Researcher: The target is a carrier domain-containing protein from Eubacteriales Family XIII. Incertae Sedis, possibly just one domain of it. The site is a mostly helical surface with adjoining loops, and the binder is an antibody Fv.

Target sequence: MTHEEVFQYLLKTVHNCMPDLDVSRFDRDTRFVDTNIDSMGFMLILSKIEGNTGVHVPETEWPGIQTFGEAADAIARHMES

Starting design: VH: EVKLEESGAELVRPGASVTLSCAASGYTFTDFALHWVKQPPVGGLEWIGTLDPGFDITAYNQNFKGRATLTADKSSSTAYMELRSLTSEDSAVYYCTRDGPSDGRDIFHFHMAYWGQGTSVTVSS VL: DIQMTQSPSSLSASLGGKVTITCQSSQDINRVLGWYQHKPGKGPRLLIHYSSTLQPDIPSRFSGSGSGRDYSFSISNLEPEDTATYYCLQNLYAPLTFGAGTKLELK

Modelled complex:
Amino acid sequence: MTHEEVFQYLLKTVHNCMPDLDVSRFDRDTRFVDTNIDSMGFMLILSKIEGNTGVHVPETEWPGIQTFGEAADAIARHMES
Amino acid sequence: EVKLEESGAELVRPGASVTLSCAASGYTFTDFALHWVKQPPVGGLEWIGTLDPGFDITAYNQNFKGRATLTADKSSSTAYMELRSLTSEDSAVYYCTRDGPSDGRDIFHFHMAYWGQGTSVTVSS
Amino acid sequence: DIQMTQSPSSLSASLGGKVTITCQSSQDINRVLGWYQHKPGKGPRLLIHYSSTLQPDIPSRFSGSGSGRDYSFSISNLEPEDTATYYCLQNLYAPLTFGAGTKLELK
Repeated sequence: MTHEEVFQYLLKTVHNCMPDLDVSRFDRDTRFVDTNIDSMGFMLILSKIEGNTGVHVPETEWPGIQTFGEAADAIARHMES
Repeated sequence: EVKLEESGAELVRPGASVTLSCAASGYTFTDFALHWVKQPPVGGLEWIGTLDPGFDITAYNQNFKGRATLTADKSSSTAYMELRSLTSEDSAVYYCTRDGPSDGRDIFHFHMAYWGQGTSVTVSS
Repeated sequence: DIQMTQSPSSLSASLGGKVTITCQSSQDINRVLGWYQHKPGKGPRLLIHYSSTLQPDIPSRFSGSGSGRDYSFSISNLEPEDTATYYCLQNLYAPLTFGAGTKLELK
């Protein structure tokens, strides 16, 4: 999948986890802290992606992930390996 | 109402293949991933794999990789699992299951919430 | 892979009583764990997600708790309909793994 396709998949996953959250206005620069998604929500979103895709993003990378674009890029890199 | 209707019981010989189906209704099929789960006669449940029909993404438990193939037909909203090279150890009930929607109230729920009734597979010599 | 050790494997209890079932994971799963009820001829039913959060329409006599590696599930005020097999599921890491199950019988 391209990084843009992974970004769209991430938004689908976030909406499925939090259906009251309007993801249609999110772009790659949108920060998690600005969306009311806390560290628990972030972990749950990544765990759902891992359960559905088998892609694991190591916890050591999590501090460097502040935007949805950064999360999508991390996921996409690990899909490629 | 979310409904997952699984195919009927199968009796198969060792070495054969079987294809099980899971017909989904009551939701937009491409919006949610489906999992397949094995229940042997003795022991607990085992995750086989997941298919996301909207993105055509599959993931497999390593114990089934190379023997299981997950596919979907979007036009009929039906998921399929093919198991190949069957042995008596594959005799089990097989479920399809969909994650629940997070209802957005207080807490995510993204676990296997909606389950089919199961398909019994018996592998006999 | 994360192993889930569920105990006991079976138990018998009286109506109106209370039971507790445990699951221990081989590593920290940060409360990303569900509890399921399974009756013959039906698919499993999700009761609790994220260790302690009840699904809609599940009676409050079902409860869950725990963190890290150690998780508990309890049913109070036992009713005949609670006769079933109960499973935990960790959903933090692939492969997704279940406990071996606990068969509960009411006297």

Modeller: Every verdict on binding comes from scoring a predicted interface, so structures and outcomes alike are computed, not measured. Numbering runs sequentially along each chain, without an antibody scheme.

Researcher: What happens with heavy D31L/D99F/F110W?

Modeller: It ranks lower than the start. Originally, the backbone of heavy Asp31 hydrogen-bonds to target Asn16, heavy Asp99 forms a salt bridge with target Lys48, and heavy Phe110 grazes that lysine. The mutant cannot be placed reliably, so its contacts are unknown. Losing the charge pair is a plausible cost, though the mutations are not separated.

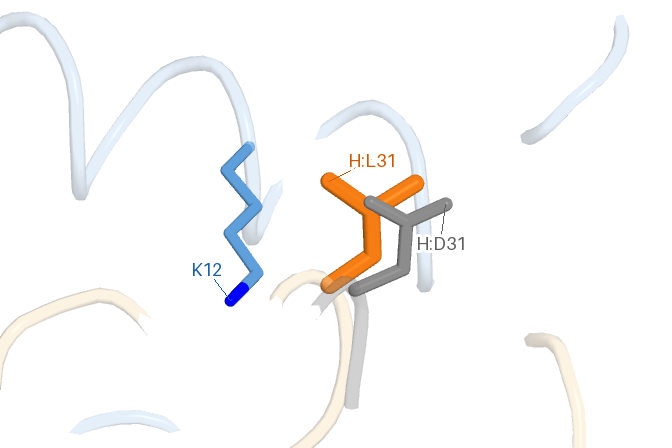
Heavy D31L laid onto the earlier pose near target Lys12, with the old side chain gray, the new one orange and the target blue. Here and below, any dashes link polar atoms that lie close in one sampled model; the description keeps to bonds found in a majority of the models.

Researcher: And heavy T50P/F55L with light L92E?

Modeller: Computed binding goes down sharply. In the start, heavy Thr50 hydrogen-bonds to the backbone of target Gly51, heavy Phe55 rests against target Met1, Gln8, Tyr9 and Lys12, and light Leu92 meets target Met43. No dependable pose emerges, but removing a hydroxyl, shrinking an aromatic contact and putting charge beside methionine could each hurt.

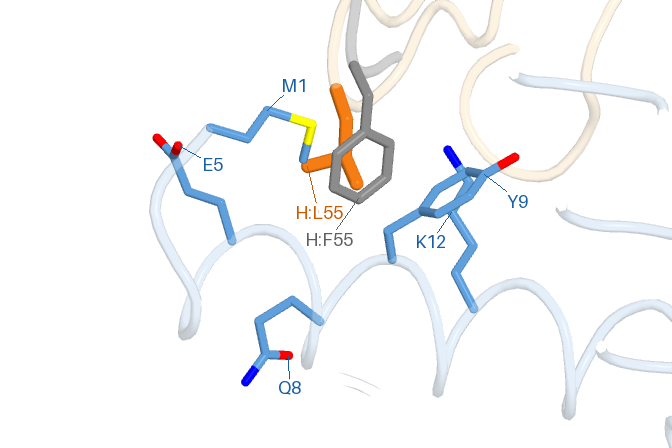
Heavy F55L with target Met1, Glu5, Gln8, Tyr9 and Lys12.

Researcher: How does heavy I57R/F110G fare?

Modeller: It is a far poorer predicted binder than the start, and its placement is uncertain. Heavy Ile57, in CDR-H2, lies against target Met1, Tyr9 and Thr53, a largely nonpolar patch that may suit arginine badly. Glycine at heavy 110 could also loosen CDR-H3.

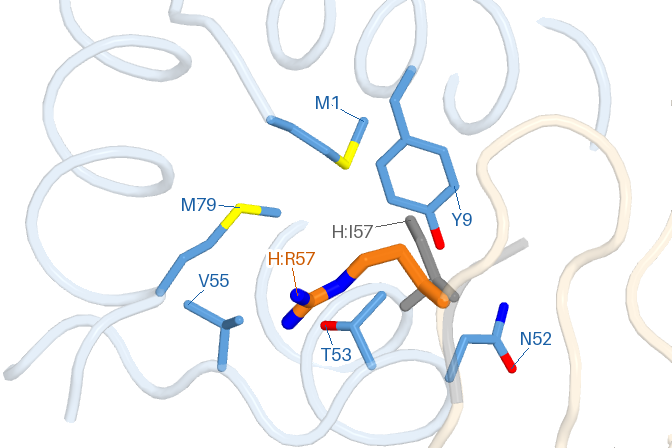
Heavy I57R with target Met1, Tyr9, Thr53 and Met79.

Researcher: What about heavy F55K/F110E?

Modeller: This design is inferior to the start by the score. Charges replace both the ring lying against target Tyr9 and the one near target Lys48. With no trustworthy pose, I can only suggest that heavy Lys55 sacrifices packing and is repelled by target Lys12.

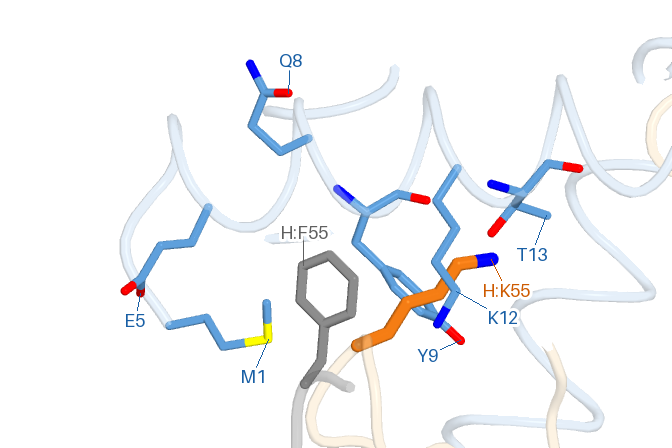
Heavy F55K laid onto the earlier pose, near target Met1, Gln8, Tyr9 and Lys12.

Researcher: And heavy F108H with light L96F?

Modeller: It ranks about level with the start, which remains the best design so far. Heavy Phe108 touches target Leu44, whereas histidine finds no lasting partner. Light Phe96 sits against target Gly51 just as leucine does, so the added bulk seems to offer little.

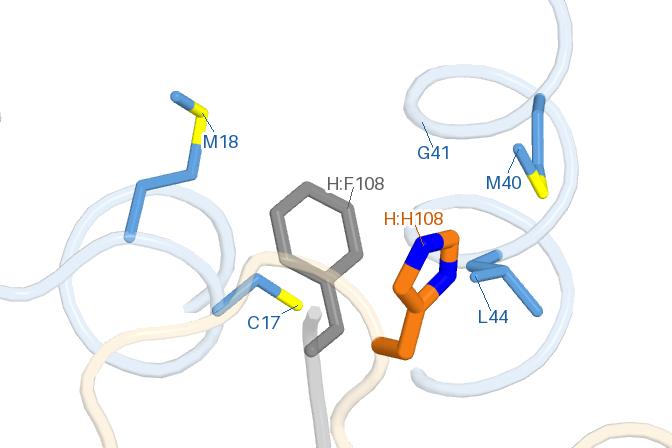
Heavy F108H with target Cys17, Met18, Met40, Gly41 and Leu44.

Researcher: What does heavy I57L with light L96R do?

Modeller: The pair is expected to enhance affinity, and both mutations carry forward. Heavy Leu57 keeps isoleucine's partners and also reaches target Met79. Light Arg96, in CDR-L3, stays against target Gly51 and adds a hydrogen bond to target Asn52. Either gain may outweigh the losses: heavy Thr50's hydrogen bond, and the packing of light Tyr50 and Tyr93 against target Met40 and Glu50, respectively.

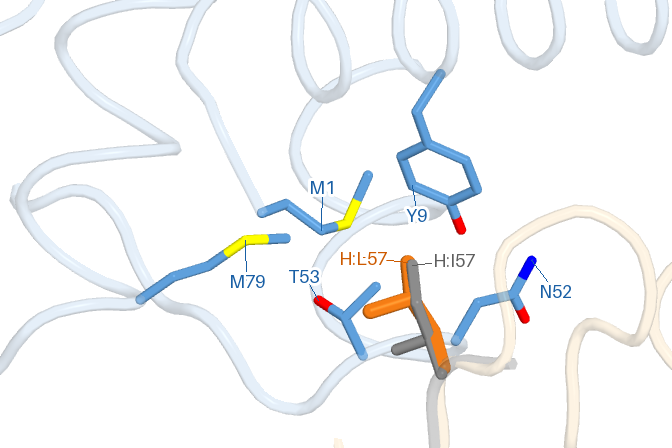
Heavy I57L with target Met1, Tyr9, Asn52, Thr53 and Met79.

Researcher: From there, what about heavy G104F/F108L with light Y50F?

Modeller: Computed binding is essentially unchanged, and the mutations are not kept. Beforehand, heavy Phe108 contacts target Cys17, Met18, Gly41 and Leu44, while heavy Gly104 skims target Asp20 and light Tyr50 skims target Met40. None of the replacements holds a contact, and light Arg96 loses its bond to target Asn52. The contacts do not explain why this costs so little.

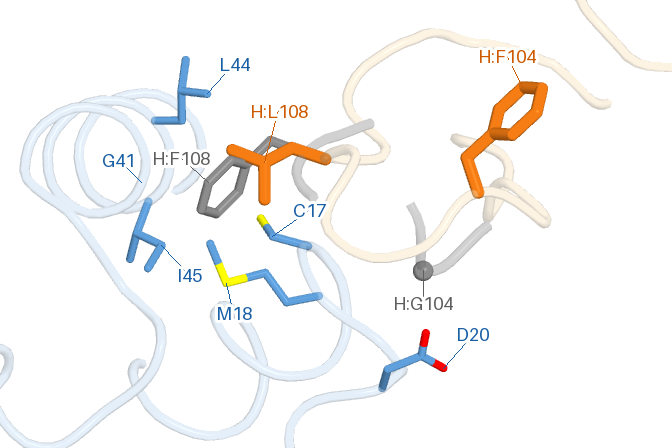
Heavy G104F/F108L with target Cys17, Met18, Asp20, Gly41 and Leu44.

Researcher: And heavy F32L/D52P with light R96F?

Modeller: It ranks far lower than the best design so far, and the antibody sits differently. Heavy residue 32 leaves target Asn16 and only brushes target Asp38. Heavy Asp52's salt bridge to target Lys12 gives way to proline against target Leu44. Light residue 96 moves from target Gly51 and Asn52 to Met40 and Met43. The lost polar contacts may have helped set the orientation.

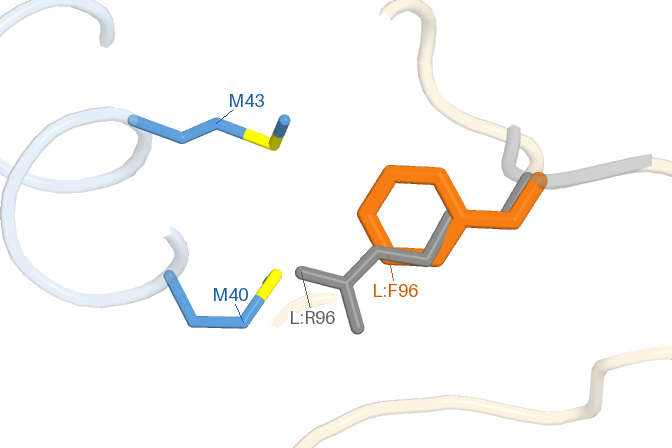
Light R96F near target Met40 and Met43, with the old binder laid onto the new pose.

Researcher: What comes of heavy R105G/H109D with light N30Y?

Modeller: This is a better predicted binder and becomes the best design so far. Heavy Asp109 makes a backbone-to-backbone hydrogen bond with target Cys17, where histidine has no stable contact. Light Tyr30 covers target Met43 as asparagine does, perhaps more fully with its ring. Heavy residue 105 has no regular partner either way, so glycine might act through loop shape. No single mutation can take the credit.

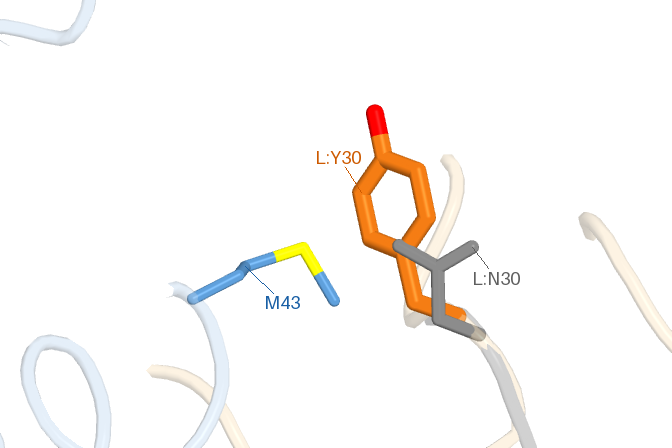
Light N30Y with target Met43.

Researcher: How about heavy D109R with light R96F?

Modeller: Together they are expected to reduce affinity. Heavy Arg109 retains the backbone bond to target Cys17 and adds contact with target Pro19. Light Phe96 still touches target Gly51 but cannot make arginine's hydrogen bonds to that residue's backbone and to target Asn52. That loss is a likely cause, although the charge reversal at heavy 109 may contribute.

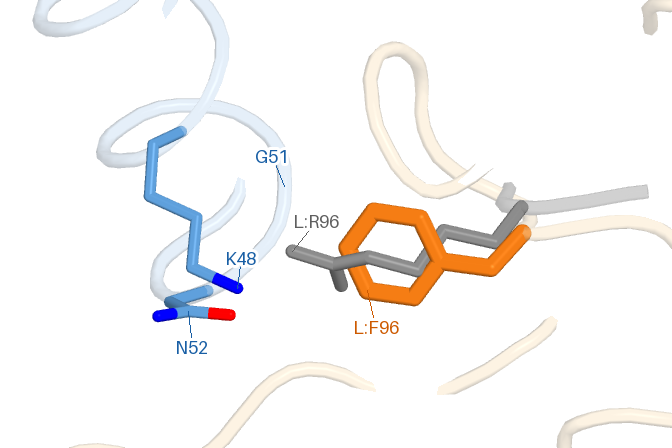
Light R96F with target Lys48, Gly51 and Asn52.

Researcher: And light A94S alone?

Modeller: Computed binding goes down. Light Ala94 only grazes target Gly51, while serine lies against target Glu50. The contacts give no clear reason; perhaps the hydroxyl sheds water without gaining a hydrogen bond.

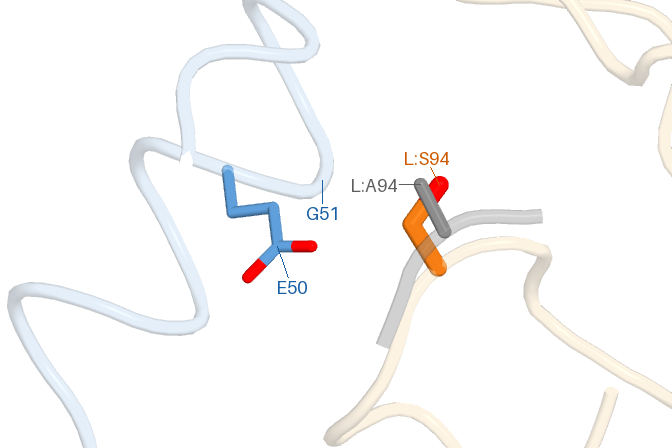
Light A94S with target Glu50 and Gly51.

Researcher: What about heavy T30I/T50D/D106P?

Modeller: By the score, it is greatly inferior to the best design so far. Heavy Ile30 preserves threonine's backbone bond to target Lys12. Heavy Asp50 scarcely reaches target Asn52, which threonine packs against, and heavy Pro106 loses aspartate's faint contacts with target Cys17 and Pro19. A partly buried charge or a stiffened CDR-H3 could be responsible.

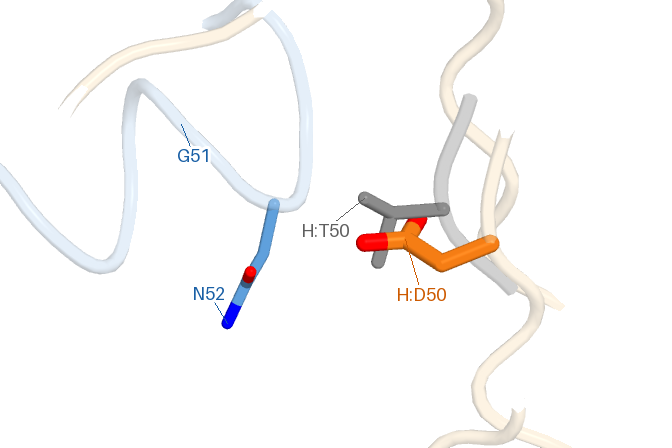
Heavy T50D with target Gly51 and Asn52.

Researcher: What does light N91D do?

Modeller: It ranks higher and is kept. Light Asn91 has no persistent target contact, whereas aspartate just reaches target Lys48. Heavy Phe110 gains a backbone hydrogen bond to that lysine, though it loses target Leu44 and heavy Phe108 loses target Gly41. Extra negative charge near the lysine probably helps, even without a salt bridge.

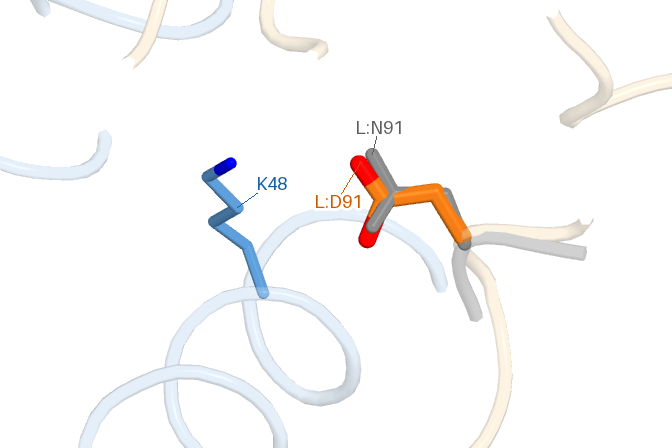
Light N91D with target Lys48.

Researcher: And heavy D99R?

Modeller: That makes a much poorer predicted binder. Heavy Asp99 pairs with target Lys48 and hydrogen-bonds to target Asn52; arginine does neither and merely brushes target Asn16. Heavy Asp31 and Pro101 also lose contacts, and new light-chain packing around target Leu44 and Ser47 does not compensate. This lone mutation suggests that the acid facing the lysine is an anchor.

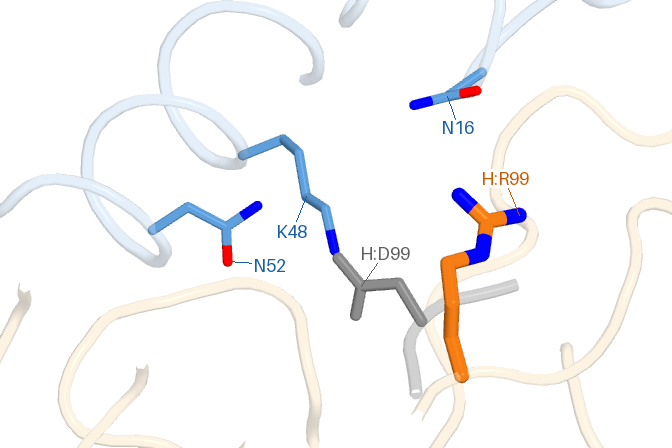
Heavy D99R with target Asn16, Lys48 and Asn52.

Researcher: How does light L92H fare?

Modeller: Computed binding goes down steeply. Light Leu92 rests on target Ser47, while histidine hydrogen-bonds to target Ser47 and Glu59 and touches target Met43 and Trp62. CDR-H3 gains packing too. However, heavy Leu57 loses target Met79, and heavy Ala59 and Asp99 lose target Asn52. The new contacts may draw the antibody away from more valuable ones.

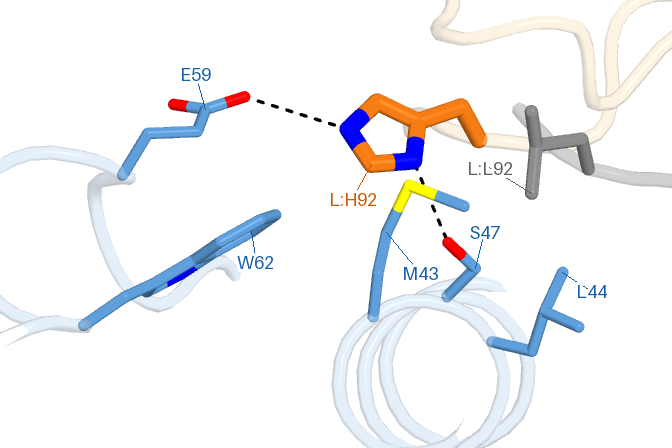
Light L92H with target Met43, Leu44, Ser47, Glu59 and Trp62.

Researcher: Which design is best overall?

Modeller: The one carrying heavy I57L/R105G/H109D and light N30Y/N91D/L96R. It ranks far higher than the start, and its interface is predicted with confidence.

Final design: VH: EVKLEESGAELVRPGASVTLSCAASGYTFTDFALHWVKQPPVGGLEWIGTLDPGFDLTAYNQNFKGRATLTADKSSSTAYMELRSLTSEDSAVYYCTRDGPSDGGDIFDFHMAYWGQGTSVTVSS VL: DIQMTQSPSSLSASLGGKVTITCQSSQDIYRVLGWYQHKPGKGPRLLIHYSSTLQPDIPSRFSGSGSGRDYSFSISNLEPEDTATYYCLQDLYAPRTFGAGTKLELK

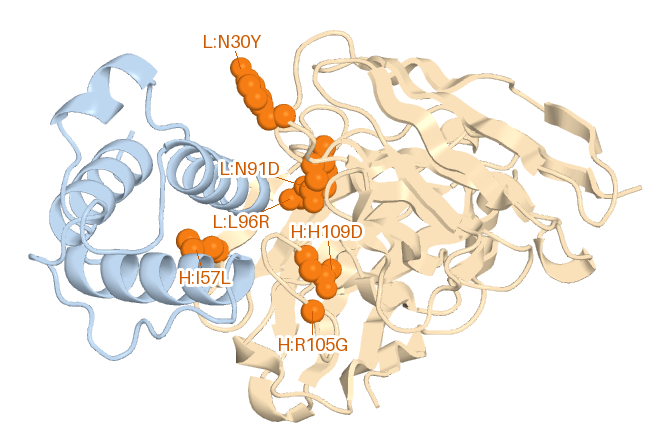
The final complex, with the target pale blue, the binder pale orange and side chains that differ from the start as orange spheres.

Researcher: So what does this target want from a binder?

Modeller: The predictions favor acids facing its lysines: heavy Asp99 at target Lys48, with light Asp91 nearby, and heavy Asp52 at target Lys12. Single mutations support the first two. They also favor a hydrogen-bond donor, light Arg96, at target Gly51 and Asn52, despite the like charge of Lys48 close by.

Nonpolar packing comes from heavy Phe55 and Leu57 around target Met1 and Tyr9, and from light Tyr30 over target Met40 and Met43. These preferences, like that for light Arg96, rest on combined mutations. Backbone hydrogen bonds link heavy residues 30, 31, 108 and 110 to target Lys12, Asn16, Cys17 and Lys48, respectively.

The predictions argue against arginine at heavy 99, histidine at light 92 and serine at light 94, and less directly against charges at heavy 55 or 57 and prolines at heavy 50 or 52. They favor preserving the network around target Lys48 and Asn52 over adding contacts at its expense.